Antibody Fv design against a Brevundimonas DUF3060 protein

The target was a DUF3060 domain-containing protein from Brevundimonas: MLFTPLASLALLALAPPPAQVGSVDLSPDLIEIAGEGHKRTIPCQGRRVEIQGTNHDITLTGVCAGLELTGVDNKVSITLTPDAVLEVSGAGQVVRWRSSGQPRQIVDGIDNTVTRVRD

The starting Fv, numbered sequentially along each chain, was: VH: EVQLVQSGAEVKKPGESLKISCKGSGYSYTSYVFGWVRQMPGKGLEWMGDINLYDGSTYYSEKFKVQVTISADKSISTAYLQWSSLKASDTAMYYCARGDRSYGSDLAYWGQGTLVTVSS VL: DIVMTQTPLSLSVTPGQPASISCRSSQSVITVLGRNRLHWYLQKPGQSPQLLIYEASNRAEGVPDRFSGSGSGTDFTLKISRVEAEDVGVYYCMQGKGFPLTFGQGTKVEIK

Backbone model:
């Protein structure tokens, strides 16, 4: 009963969460997220969101005017305006999204999972 | 075509209140964010702040943060700029402007301006 | 605040001749995704500002190709290859990288 494969994976995670390579830039209309391995919770405040990189885990709170996600193995939780564009490309992307309407979706690449959720 | 139509020119006295408006139309995939820009007579452009019409969230320049209130009514696609007590130094042209989602440009579309004159 | 400095502040040009306007920012206006959040506007006499160039070098819709933008980071240039009478007005650069958004002082362009 001493076998702990999850604990072994956590311990074999050779470092704490990866050092931040990029950062977030905010403007009146846009949130930009770059780099790799960032885990962030950011209030959208009605902005569009552009995310590039690898292994991000991003939670956007409030309502966002759109999402453009490119890269590999990123995870995004987002609420979108009815008129938003949701664009996902790359590989292994996981997007869980909410909206009071039907954002336009453009999904391309390999093994991307883009799922509408409630609440 | 994106249009921003502002309320008409105003002549006011110091101490009076004022609310001017900017109505957006003709957009399908443009930004929900309406910005306000001041131009004092013979001077350059100053960004005052903005509002997202969808959820009412605002950003203010520190210079204007306590001098004006920015608000919106999303049901009629309209943003407002409001003074509780005008000063002569508020005499200026006030523009509203919006970004373009497709091109990542800030302040891409501009209203015609509202001239506010405050004098005794 | 990011300070935007334009030079010259005034420019008098013979029709058909080139014009060049410089804009310098006190901090880099490059975002984490590599965008130069630097835009150029023209305000013709009695009119609202209009977007000419966005993100340093991209012409806005309907802008003639005699207008071009260049530069990156902190140093930017707007060029008009051959100035026409309709190009008269005040030119502004503006940065969208940081809050608050800030404009240059403006460059007034006149025809000789």
């Amino acid at each position: 009963m001493l076998f702990t494969p999850l604990a072994s994976l956590a311990l074999l995670a050779l470092a704490p969460p990866p050092a931040q390579v990029g950062s977030v830039d905010l403007s009146p209309d846009l949130i930009e997220i770059a780099g790799e391995g960032h885990k962030r919770t950011i209030p959208c405040q009605g902005r569009r969101v552009e995310i590039q990189g690898t292994n991000h885990d991003i939670t956007l709170t409030g309502v966002c005017a759109g999402l453009e996600l490119t890269g590999v193995d990123n995870k995004v939780s987002i609420t979108l305006t009815p008129d938003a564009v949701l664009e996902v490309s790359g590989a292994g992307q996981v997007v869980r999204w909410r909206s009071s309407g039907q954002p336009r979706q453009i999904v391309d690449g390999i093994d991307n999972t883009v799922t509408r959720v409630r609440d | 075509e994106v249009q921003l139509v502002q309320s008409g020119a105003e002549v006011k006295k110091p101490g009076e209140s004022l609310k001017i408006s900017c109505k957006g139309s003709g957009y399908s995939y443009t930004s929900y964010v309406f910005g306000w820009v001041r131009q004092m007579p013979g001077k350059g452009l100053e960004w005052m702040g903005d509002i997202n019409l969808y959820d009412g969230s605002t950003y203010y320049s520190e210079k204007f943060k306590v001098q004006v209130t920015i608000s919106a009514d999303k049901s009629i696609s309209t943003a407002y700029l409001q003074w509780s007590s005008l000063k002569a130094s508020d005499t200026a042209m006030y523009y509203c402007a919006r970004g373009d989602r497709s091109y990542g440009s800030d302040l891409a579309y501009w209203g015609q301006g509202t001239l506010v004159t405050v004098s005794s | 605040d990011i300070v935007m400095t334009q030079t010259p502040l005034s420019l008098s040009v013979t029709p058909g001749q080139p014009a060049s306007i410089s804009c310098r920012s006190s901090q880099s206006v490059i975002t984490v995704l590599g965008r130069n959040r630097l835009h150029w506007y023209l305000q013709k006499p009695g009119q609202s500002p209009q977007l000419l160039i966005y993100e340093a070098s991209n012409r806005a819709e309907g802008v003639p190709d005699r207008f071009s933008g260049s530069g990156s980071g902190t140093d930017f240039t707007l060029k008009i290859s051959r100035v026409e009478a309709e190009d008269v007005g005040v030119y502004y650069c503006m940065q969208g990288k940081g809050f608050p958004l800030t404009f240059g002082q403006g460059t007034k362009v006149e025809i000789k």

All structures and binding outcomes described here were computed, and none was measured.

Heavy-chain Ser105Tyr ranked better than the starting design and became the running best. The serine, in CDR-H3, had made no lasting contact with the target. The tyrosine lay against target Asp29, Leu30 and Arg48 and hydrogen-bonded to Arg48 and Glu50. A long aromatic side chain with a polar tip probably suited this mixture of aliphatic and charged groups, outweighing the loss of packing between light-chain Arg35 and target Glu32.

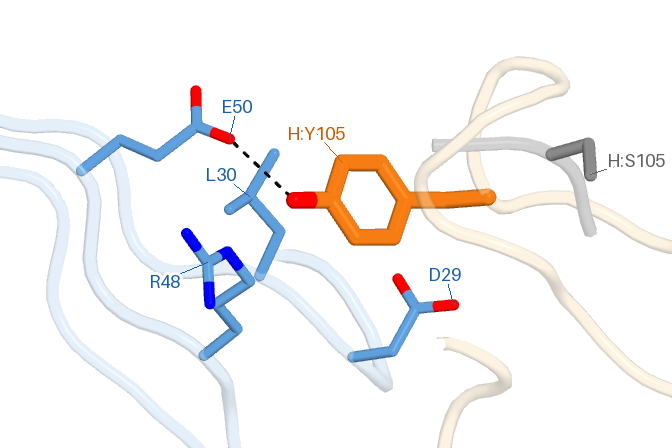
Heavy-chain Ser105Tyr, with the old side chain in gray, the new one in orange and target Asp29, Leu30, Arg48 and Glu50 in blue. Each close-up shows one of several predicted models, with close polar atoms joined by dashes; a bond that most other predictions lack is treated as absent in the text.

Heavy-chain Asn52Phe + light-chain Val32Ile + light-chain Lys97Arg was predicted to bind better, and all three mutations were kept. In CDR-H2, Phe52 packed against target Gln45 and Gly46, where the asparagine had hydrogen-bonded to the backbone. In CDR-L1, Ile32 retained the backbone hydrogen bond to target Asp25 and added one to Glu32, while Arg97 in CDR-L3 preserved the salt bridge to Asp25. The larger hydrophobic side chains may have helped, but the pose also shifted and no single mutation could be credited.

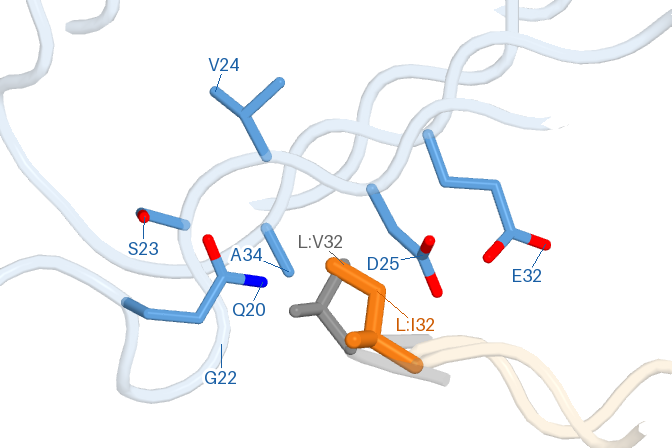
Light-chain Val32Ile beside target Gly22, Ser23, Val24, Asp25, Glu32 and Ala34.

Light-chain Arg37Tyr ranked far worse than the running best and was discarded. This CDR-L1 arginine had formed a salt bridge with target Asp29, despite sitting near the positive target Arg48. The tyrosine contacted target Ser27, Asp29 and Leu30 and hydrogen-bonded to Asp29 and Arg48. These neutral interactions apparently could not replace the charge pairing.

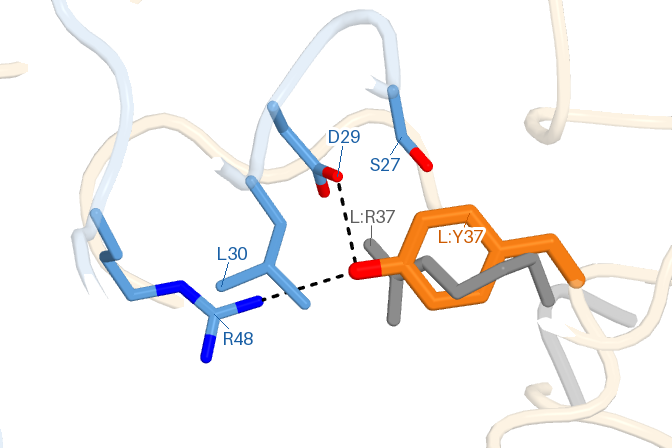
Light-chain Arg37Tyr with target Ser27, Asp29, Leu30 and Arg48.

With heavy-chain Asp55Glu + light-chain Gly98Glu, the Fv ranked better, giving a new running best. The CDR-H2 aspartate had lacked a stable partner, whereas glutamate, one methylene longer, hydrogen-bonded to the backbone of target Val63. Light-chain position 98 only grazed target Pro28 before and after. Elsewhere, heavy-chain Ser28 gained a hydrogen bond to target Asp83, and heavy-chain Asp106 settled against target Asp29. The extra reach in CDR-H2 was a plausible cause, though it was not tested alone.

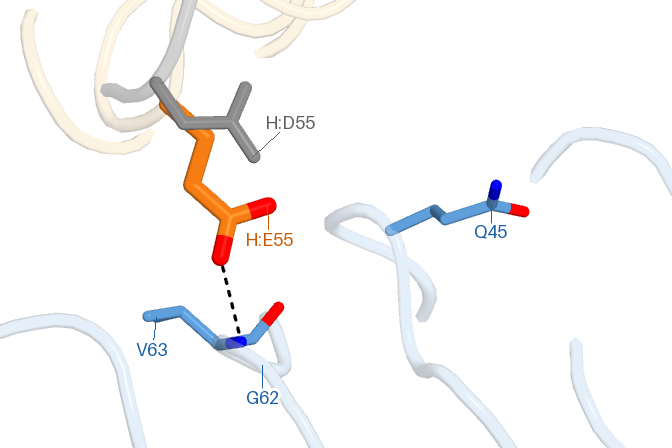
Heavy-chain Asp55Glu near target Gln45, Gly62 and Val63.

Heavy-chain Ser28Thr + light-chain Ile30Leu + light-chain Phe99Thr was predicted to bind worse and was not kept. In CDR-H1, Thr28 lost the serine's hydrogen bond to target Asp83, while light-chain position 30 stayed off the target. In CDR-L3, Thr99 still met target Pro28. Aromatic rings pack well against proline, so the smaller threonine may have been a poorer partner.

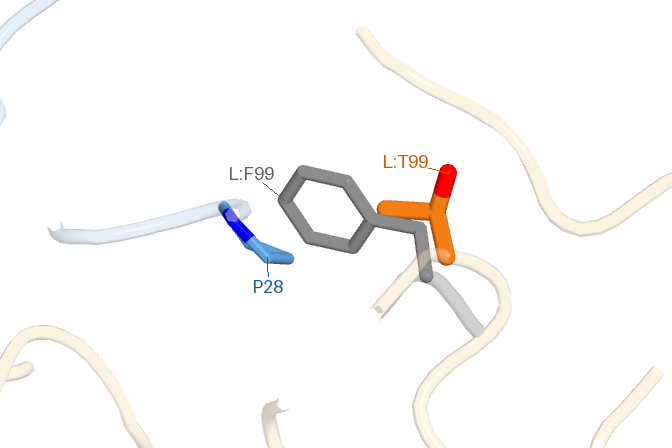
Light-chain Phe99Thr next to target Pro28.

The variant carrying heavy-chain Asp106Ser + light-chain Thr31Asp + light-chain Gly96Tyr + light-chain Glu98Arg ranked worse and was dropped. Light-chain Thr31 had hydrogen-bonded to target Glu32, and aspartate put a like charge there instead. Neighboring light-chain Ile32 lost its backbone bond to target Asp25, and heavy-chain Ser106 no longer reached target Asp29. Repulsion and lost contacts probably outweighed the gains in CDR-L3, where Tyr96 packed against target Asp29 and Arg98 formed a salt bridge with target Asp25.

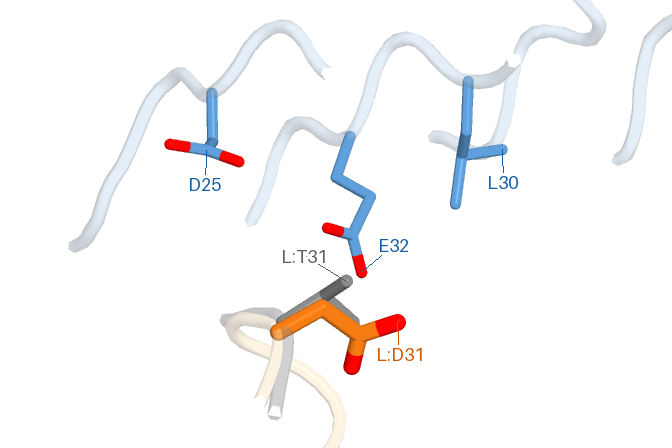
Light-chain Thr31Asp with target Asp25, Leu30 and Glu32.

Heavy-chain Glu55Asp + heavy-chain Asp106Gly + light-chain Ile32Val ranked far worse, leaving the running best in place. The two reversions undid earlier gains: heavy-chain Asp55 lost the bond to the target Val63 backbone, and light-chain Val32 lost its backbone bond to target Glu32. Glycine at heavy-chain position 106 gave up contact with target Asp29 and may also have loosened CDR-H3. Any of these could have contributed.

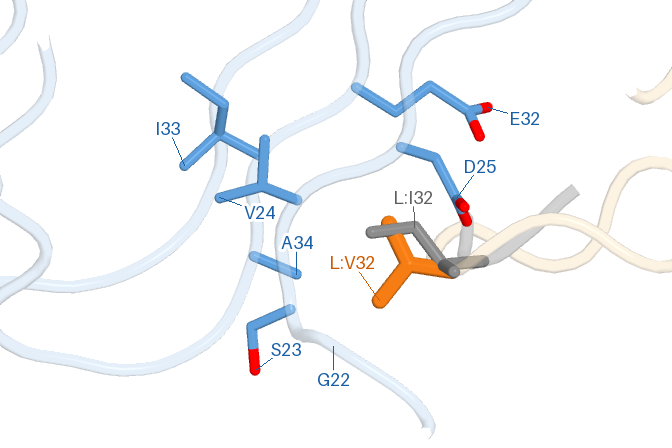
Light-chain Ile32Val among target Ser23, Val24, Asp25, Glu32 and Ala34.

Heavy-chain Phe52Met + heavy-chain Arg101Tyr was predicted to bind worse and was set aside. The phenylalanine had spanned target Gln45, Gly46 and Val63, but methionine reached only Gln45, suggesting that a flat ring covered this loop surface more fully. In CDR-H3, position 101 had only glancing contact with target Arg48 as either residue. The bond from heavy-chain Ser28 to target Asp83 also disappeared.

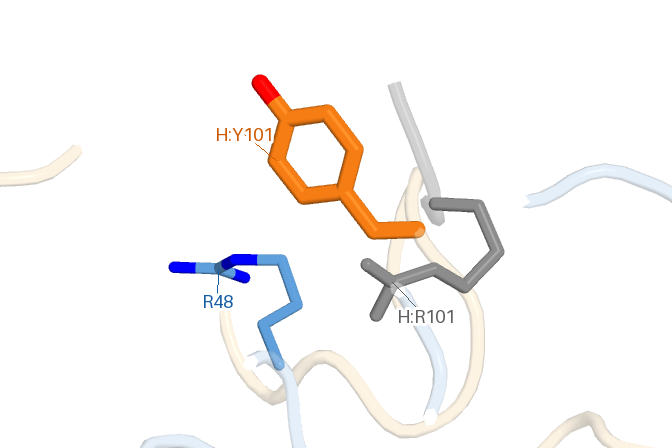
Heavy-chain Arg101Tyr near target Arg48, with the old binder superimposed on the new pose.

Heavy-chain Arg101Lys + heavy-chain Asp106Glu ranked about level with the running best, which was retained. The lysine made a new salt bridge to target Asp83, while heavy-chain Ser28 lost its hydrogen bond to that residue. The glutamate bonded to the backbone of target Asp29 but, like the aspartate, placed a negative charge beside it. Gains and losses may have canceled.

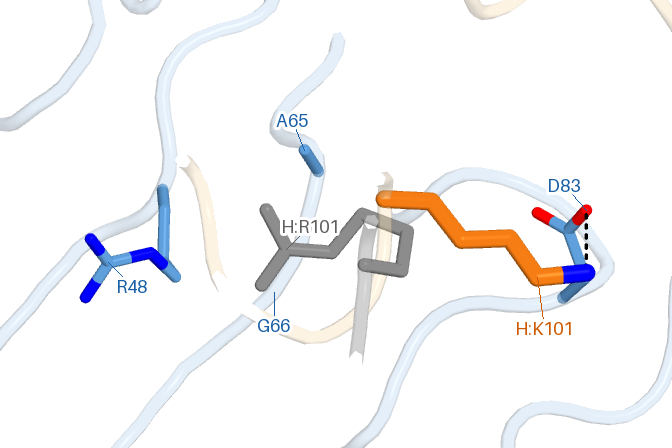
Heavy-chain Arg101Lys with target Arg48, Ala65, Gly66 and Asp83.

Heavy-chain Val33Gln + heavy-chain Glu55Gly + heavy-chain Gly104Asn ranked far worse and was rejected. The variant could not be placed on the target reliably, so its contacts were unknown. Beforehand, heavy-chain Val33 had brushed target Gly46, and heavy-chain Gly104 had brushed target Asp29 and Arg48. Larger residues there might have crowded the interface, and glycine at heavy-chain position 55 removed the side chain that had bonded to target Val63, but the cause remained uncertain.

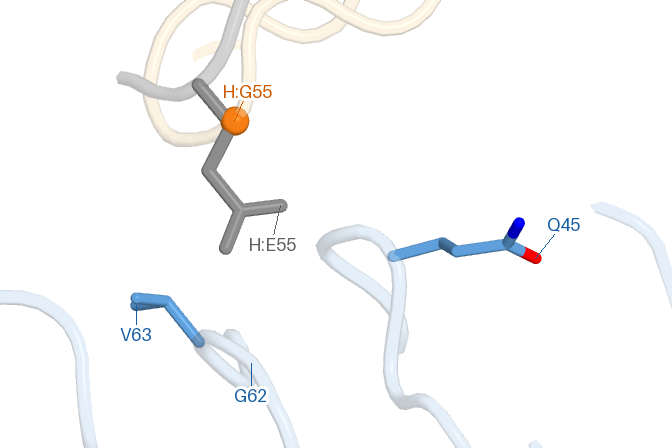
Heavy-chain Glu55Gly near target Gln45, Gly62 and Val63, with the variant superimposed on the earlier design's pose.

Heavy-chain Leu107Phe left predicted binding essentially unchanged and was not adopted. Neither side chain at this CDR-H3 position held a contact with the target. Nearby, heavy-chain Tyr103 gained packing against target Asp29, Gly46 and Arg47, while heavy-chain Asp106 lost touch with Asp29. The mutation seemed to rearrange the loop's contacts without net benefit.

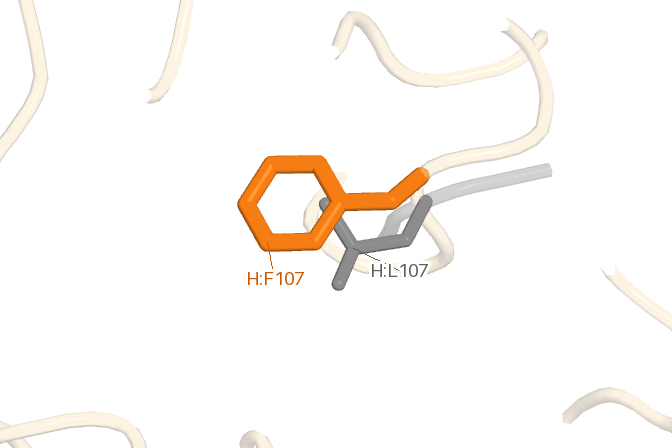
Heavy-chain Leu107Phe, with no target residue near enough to be drawn.

For heavy-chain Arg101Tyr + light-chain Leu33His, predicted binding was worse, and the running best stood. The tyrosine rested against target Ala65. In CDR-L1, histidine kept the leucine's packing against target Glu32, Glu50 and Gln52, but exchanged the backbone bond to Glu32 for hydrogen bonds to target Glu50 and the Ile33 backbone. Heavy-chain Ser28 also lost its bond to target Asp83. The new polar contacts may not have repaid the cost of burying histidine, although the tyrosine could equally have been responsible.

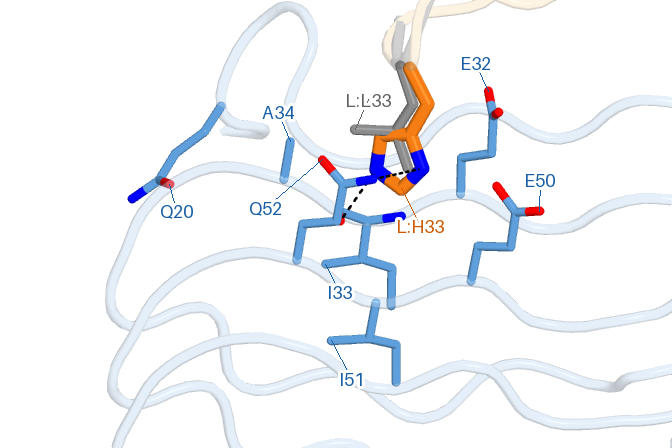
Light-chain Leu33His against target Glu32, Ile33, Ala34, Glu50 and Gln52.

Heavy-chain Phe52Leu + light-chain Arg97His ranked far worse and was discarded. Leucine only skimmed target Gln45 and Gly46 and no longer reached Val63. Histidine, shorter than arginine and mostly neutral, lost the salt bridge to target Asp25. Weakening an anchor on each chain at once probably explained the large drop, though their shares could not be separated.

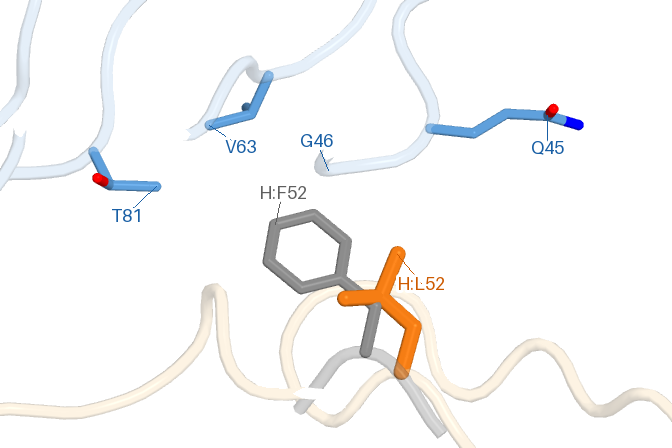
Heavy-chain Phe52Leu with target Gln45, Gly46, Val63 and Thr81.

The combination heavy-chain Arg101Tyr + light-chain Thr31Glu + light-chain Arg35Leu was predicted to bind far worse and went no further. It yielded no dependable model of the complex. In the running best, light-chain Thr31 had hydrogen-bonded to target Glu32, and light-chain Arg35 had formed salt bridges with target Glu50 and Glu68. Adding a negative charge and removing a positive one likely made CDR-L1 a poor match for this acidic surface.

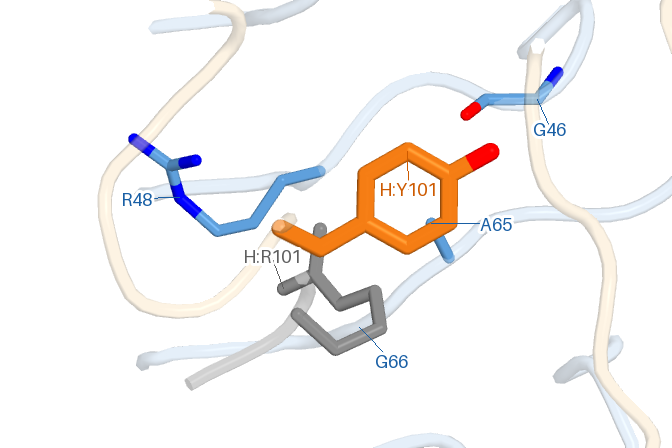
Heavy-chain Arg101Tyr near target Gly46, Arg48, Ala65 and Gly66, with the variant overlaid on the earlier design's pose.

Heavy-chain Ser28His + heavy-chain Val33Asn + light-chain Arg35Lys + light-chain Gly96Val ranked better and became the running best. Light-chain Lys35 gave up the salt bridge to target Glu68 but kept the one to Glu50, and no longer sat close to target Arg48. Both it and light-chain Arg37 now packed against target Leu30. Neither new heavy-chain residue engaged the target, so the Ser28 bond to target Asp83 was dispensable here, and light-chain Val96 made only marginal contact. Less repulsion and closer packing around the lysine offered a possible explanation, but no variant isolated it.

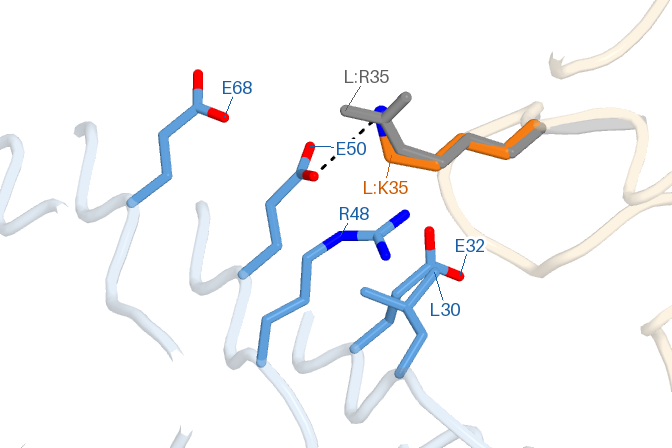
Light-chain Arg35Lys among target Leu30, Glu32, Arg48, Glu50 and Glu68.

Heavy-chain Tyr32Lys + heavy-chain Tyr103Ser + light-chain Arg97Ser was predicted to bind worse and was not carried forward. Heavy-chain Lys32 lost the tyrosine's packing against target Asp83, and heavy-chain Ser103 lost the ring's packing against target Asp29 and Gly46. Light-chain Ser97 could not sustain the salt bridge to target Asp25. Since each mutation removed an interaction, the cost may have been shared.

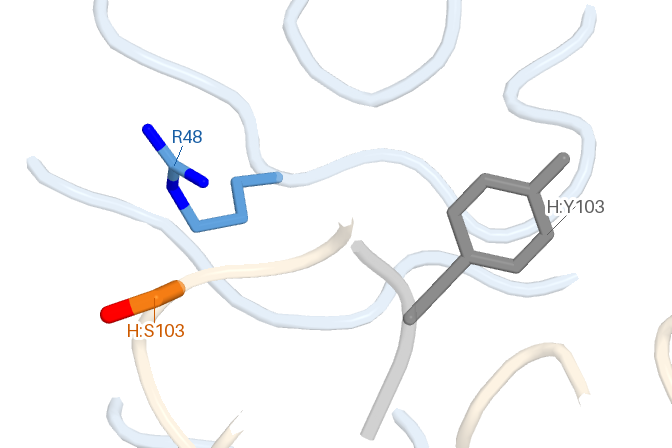
Heavy-chain Tyr103Ser near target Arg48, with the old binder overlaid on the new pose.

Light-chain Leu33Arg + light-chain Arg97Lys + light-chain Glu98Asp + light-chain Phe99Leu ranked far worse and was dropped. On the light chain, Arg33 gained a salt bridge to target Glu50 and a hydrogen bond to target Gln52, Lys97 still paired with target Asp25, and Asp98 and Leu99 met target Pro28 much as their predecessors had. Light-chain Glu55, in CDR-L2, lost its salt bridge to target Arg48, but the contacts did not readily explain so large a fall.

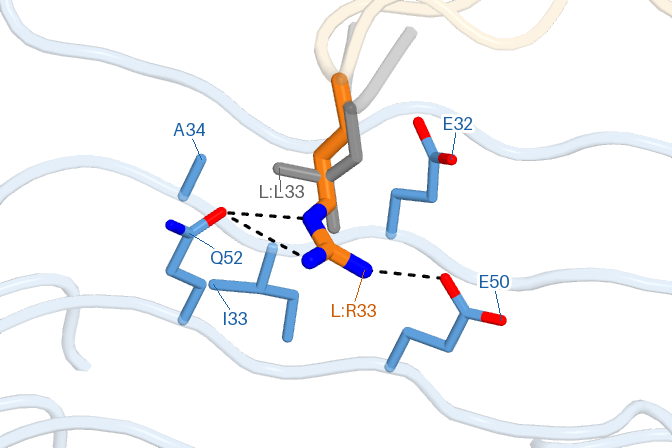
Light-chain Leu33Arg with target Glu32, Ile33, Ala34, Glu50 and Gln52.

The best design overall carried heavy-chain Ser28His + Val33Asn + Asn52Phe + Asp55Glu + Ser105Tyr and light-chain Val32Ile + Arg35Lys + Gly96Val + Lys97Arg + Gly98Glu. It ranked far better than the start, and its interface was predicted with confidence. Its sequence was: VH: EVQLVQSGAEVKKPGESLKISCKGSGYHYTSYNFGWVRQMPGKGLEWMGDIFLYEGSTYYSEKFKVQVTISADKSISTAYLQWSSLKASDTAMYYCARGDRSYGYDLAYWGQGTLVTVSS VL: DIVMTQTPLSLSVTPGQPASISCRSSQSVITILGKNRLHWYLQKPGQSPQLLIYEASNRAEGVPDRFSGSGSGTDFTLKISRVEAEDVGVYYCMQVREFPLTFGQGTKVEIK

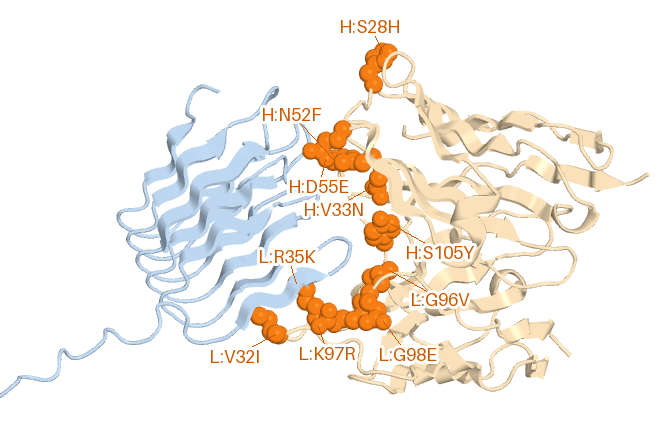
The whole final complex, with the target in pale blue, the binder in pale orange and side chains that differ from the start as orange spheres.

On the light chain, the predictions favored positive side chains facing the target's acidic residues: Arg37 at target Asp29, Lys35 at target Glu50 and Arg97 at target Asp25. The evidence was clearest for Arg37, which was mutated alone. Alongside these charges they favored an uncharged stretch of CDR-L1, with the small polar Thr31 bonding to target Glu32, and the aliphatic Ile32 and Leu33 packing against the target's strands and making backbone hydrogen bonds. Light-chain Phe99 and Leu101 gave target Pro28 a hydrophobic cover.

On the heavy chain, the predictions favored aromatic rings: Tyr105 and Tyr103 around target Asp29, Phe52 over target Gly46 and Val63, and Tyr32 at target Asp83. Only Tyr105 was shown to improve the ranking by itself. Heavy-chain Tyr54 and Glu55 also met target Val63, with the glutamate reaching where aspartate had not.

The predictions argued against acidic residues at light-chain position 31, removing the light chain's positive charges, replacing the interface rings and shortening heavy-chain Glu55. Variants with histidine or arginine at light-chain position 33, or tyrosine at heavy-chain position 101, also ranked worse. Most of these cautions came from combined mutations and so remained tentative, and a new hydrogen bond or salt bridge did not by itself ensure better predicted binding.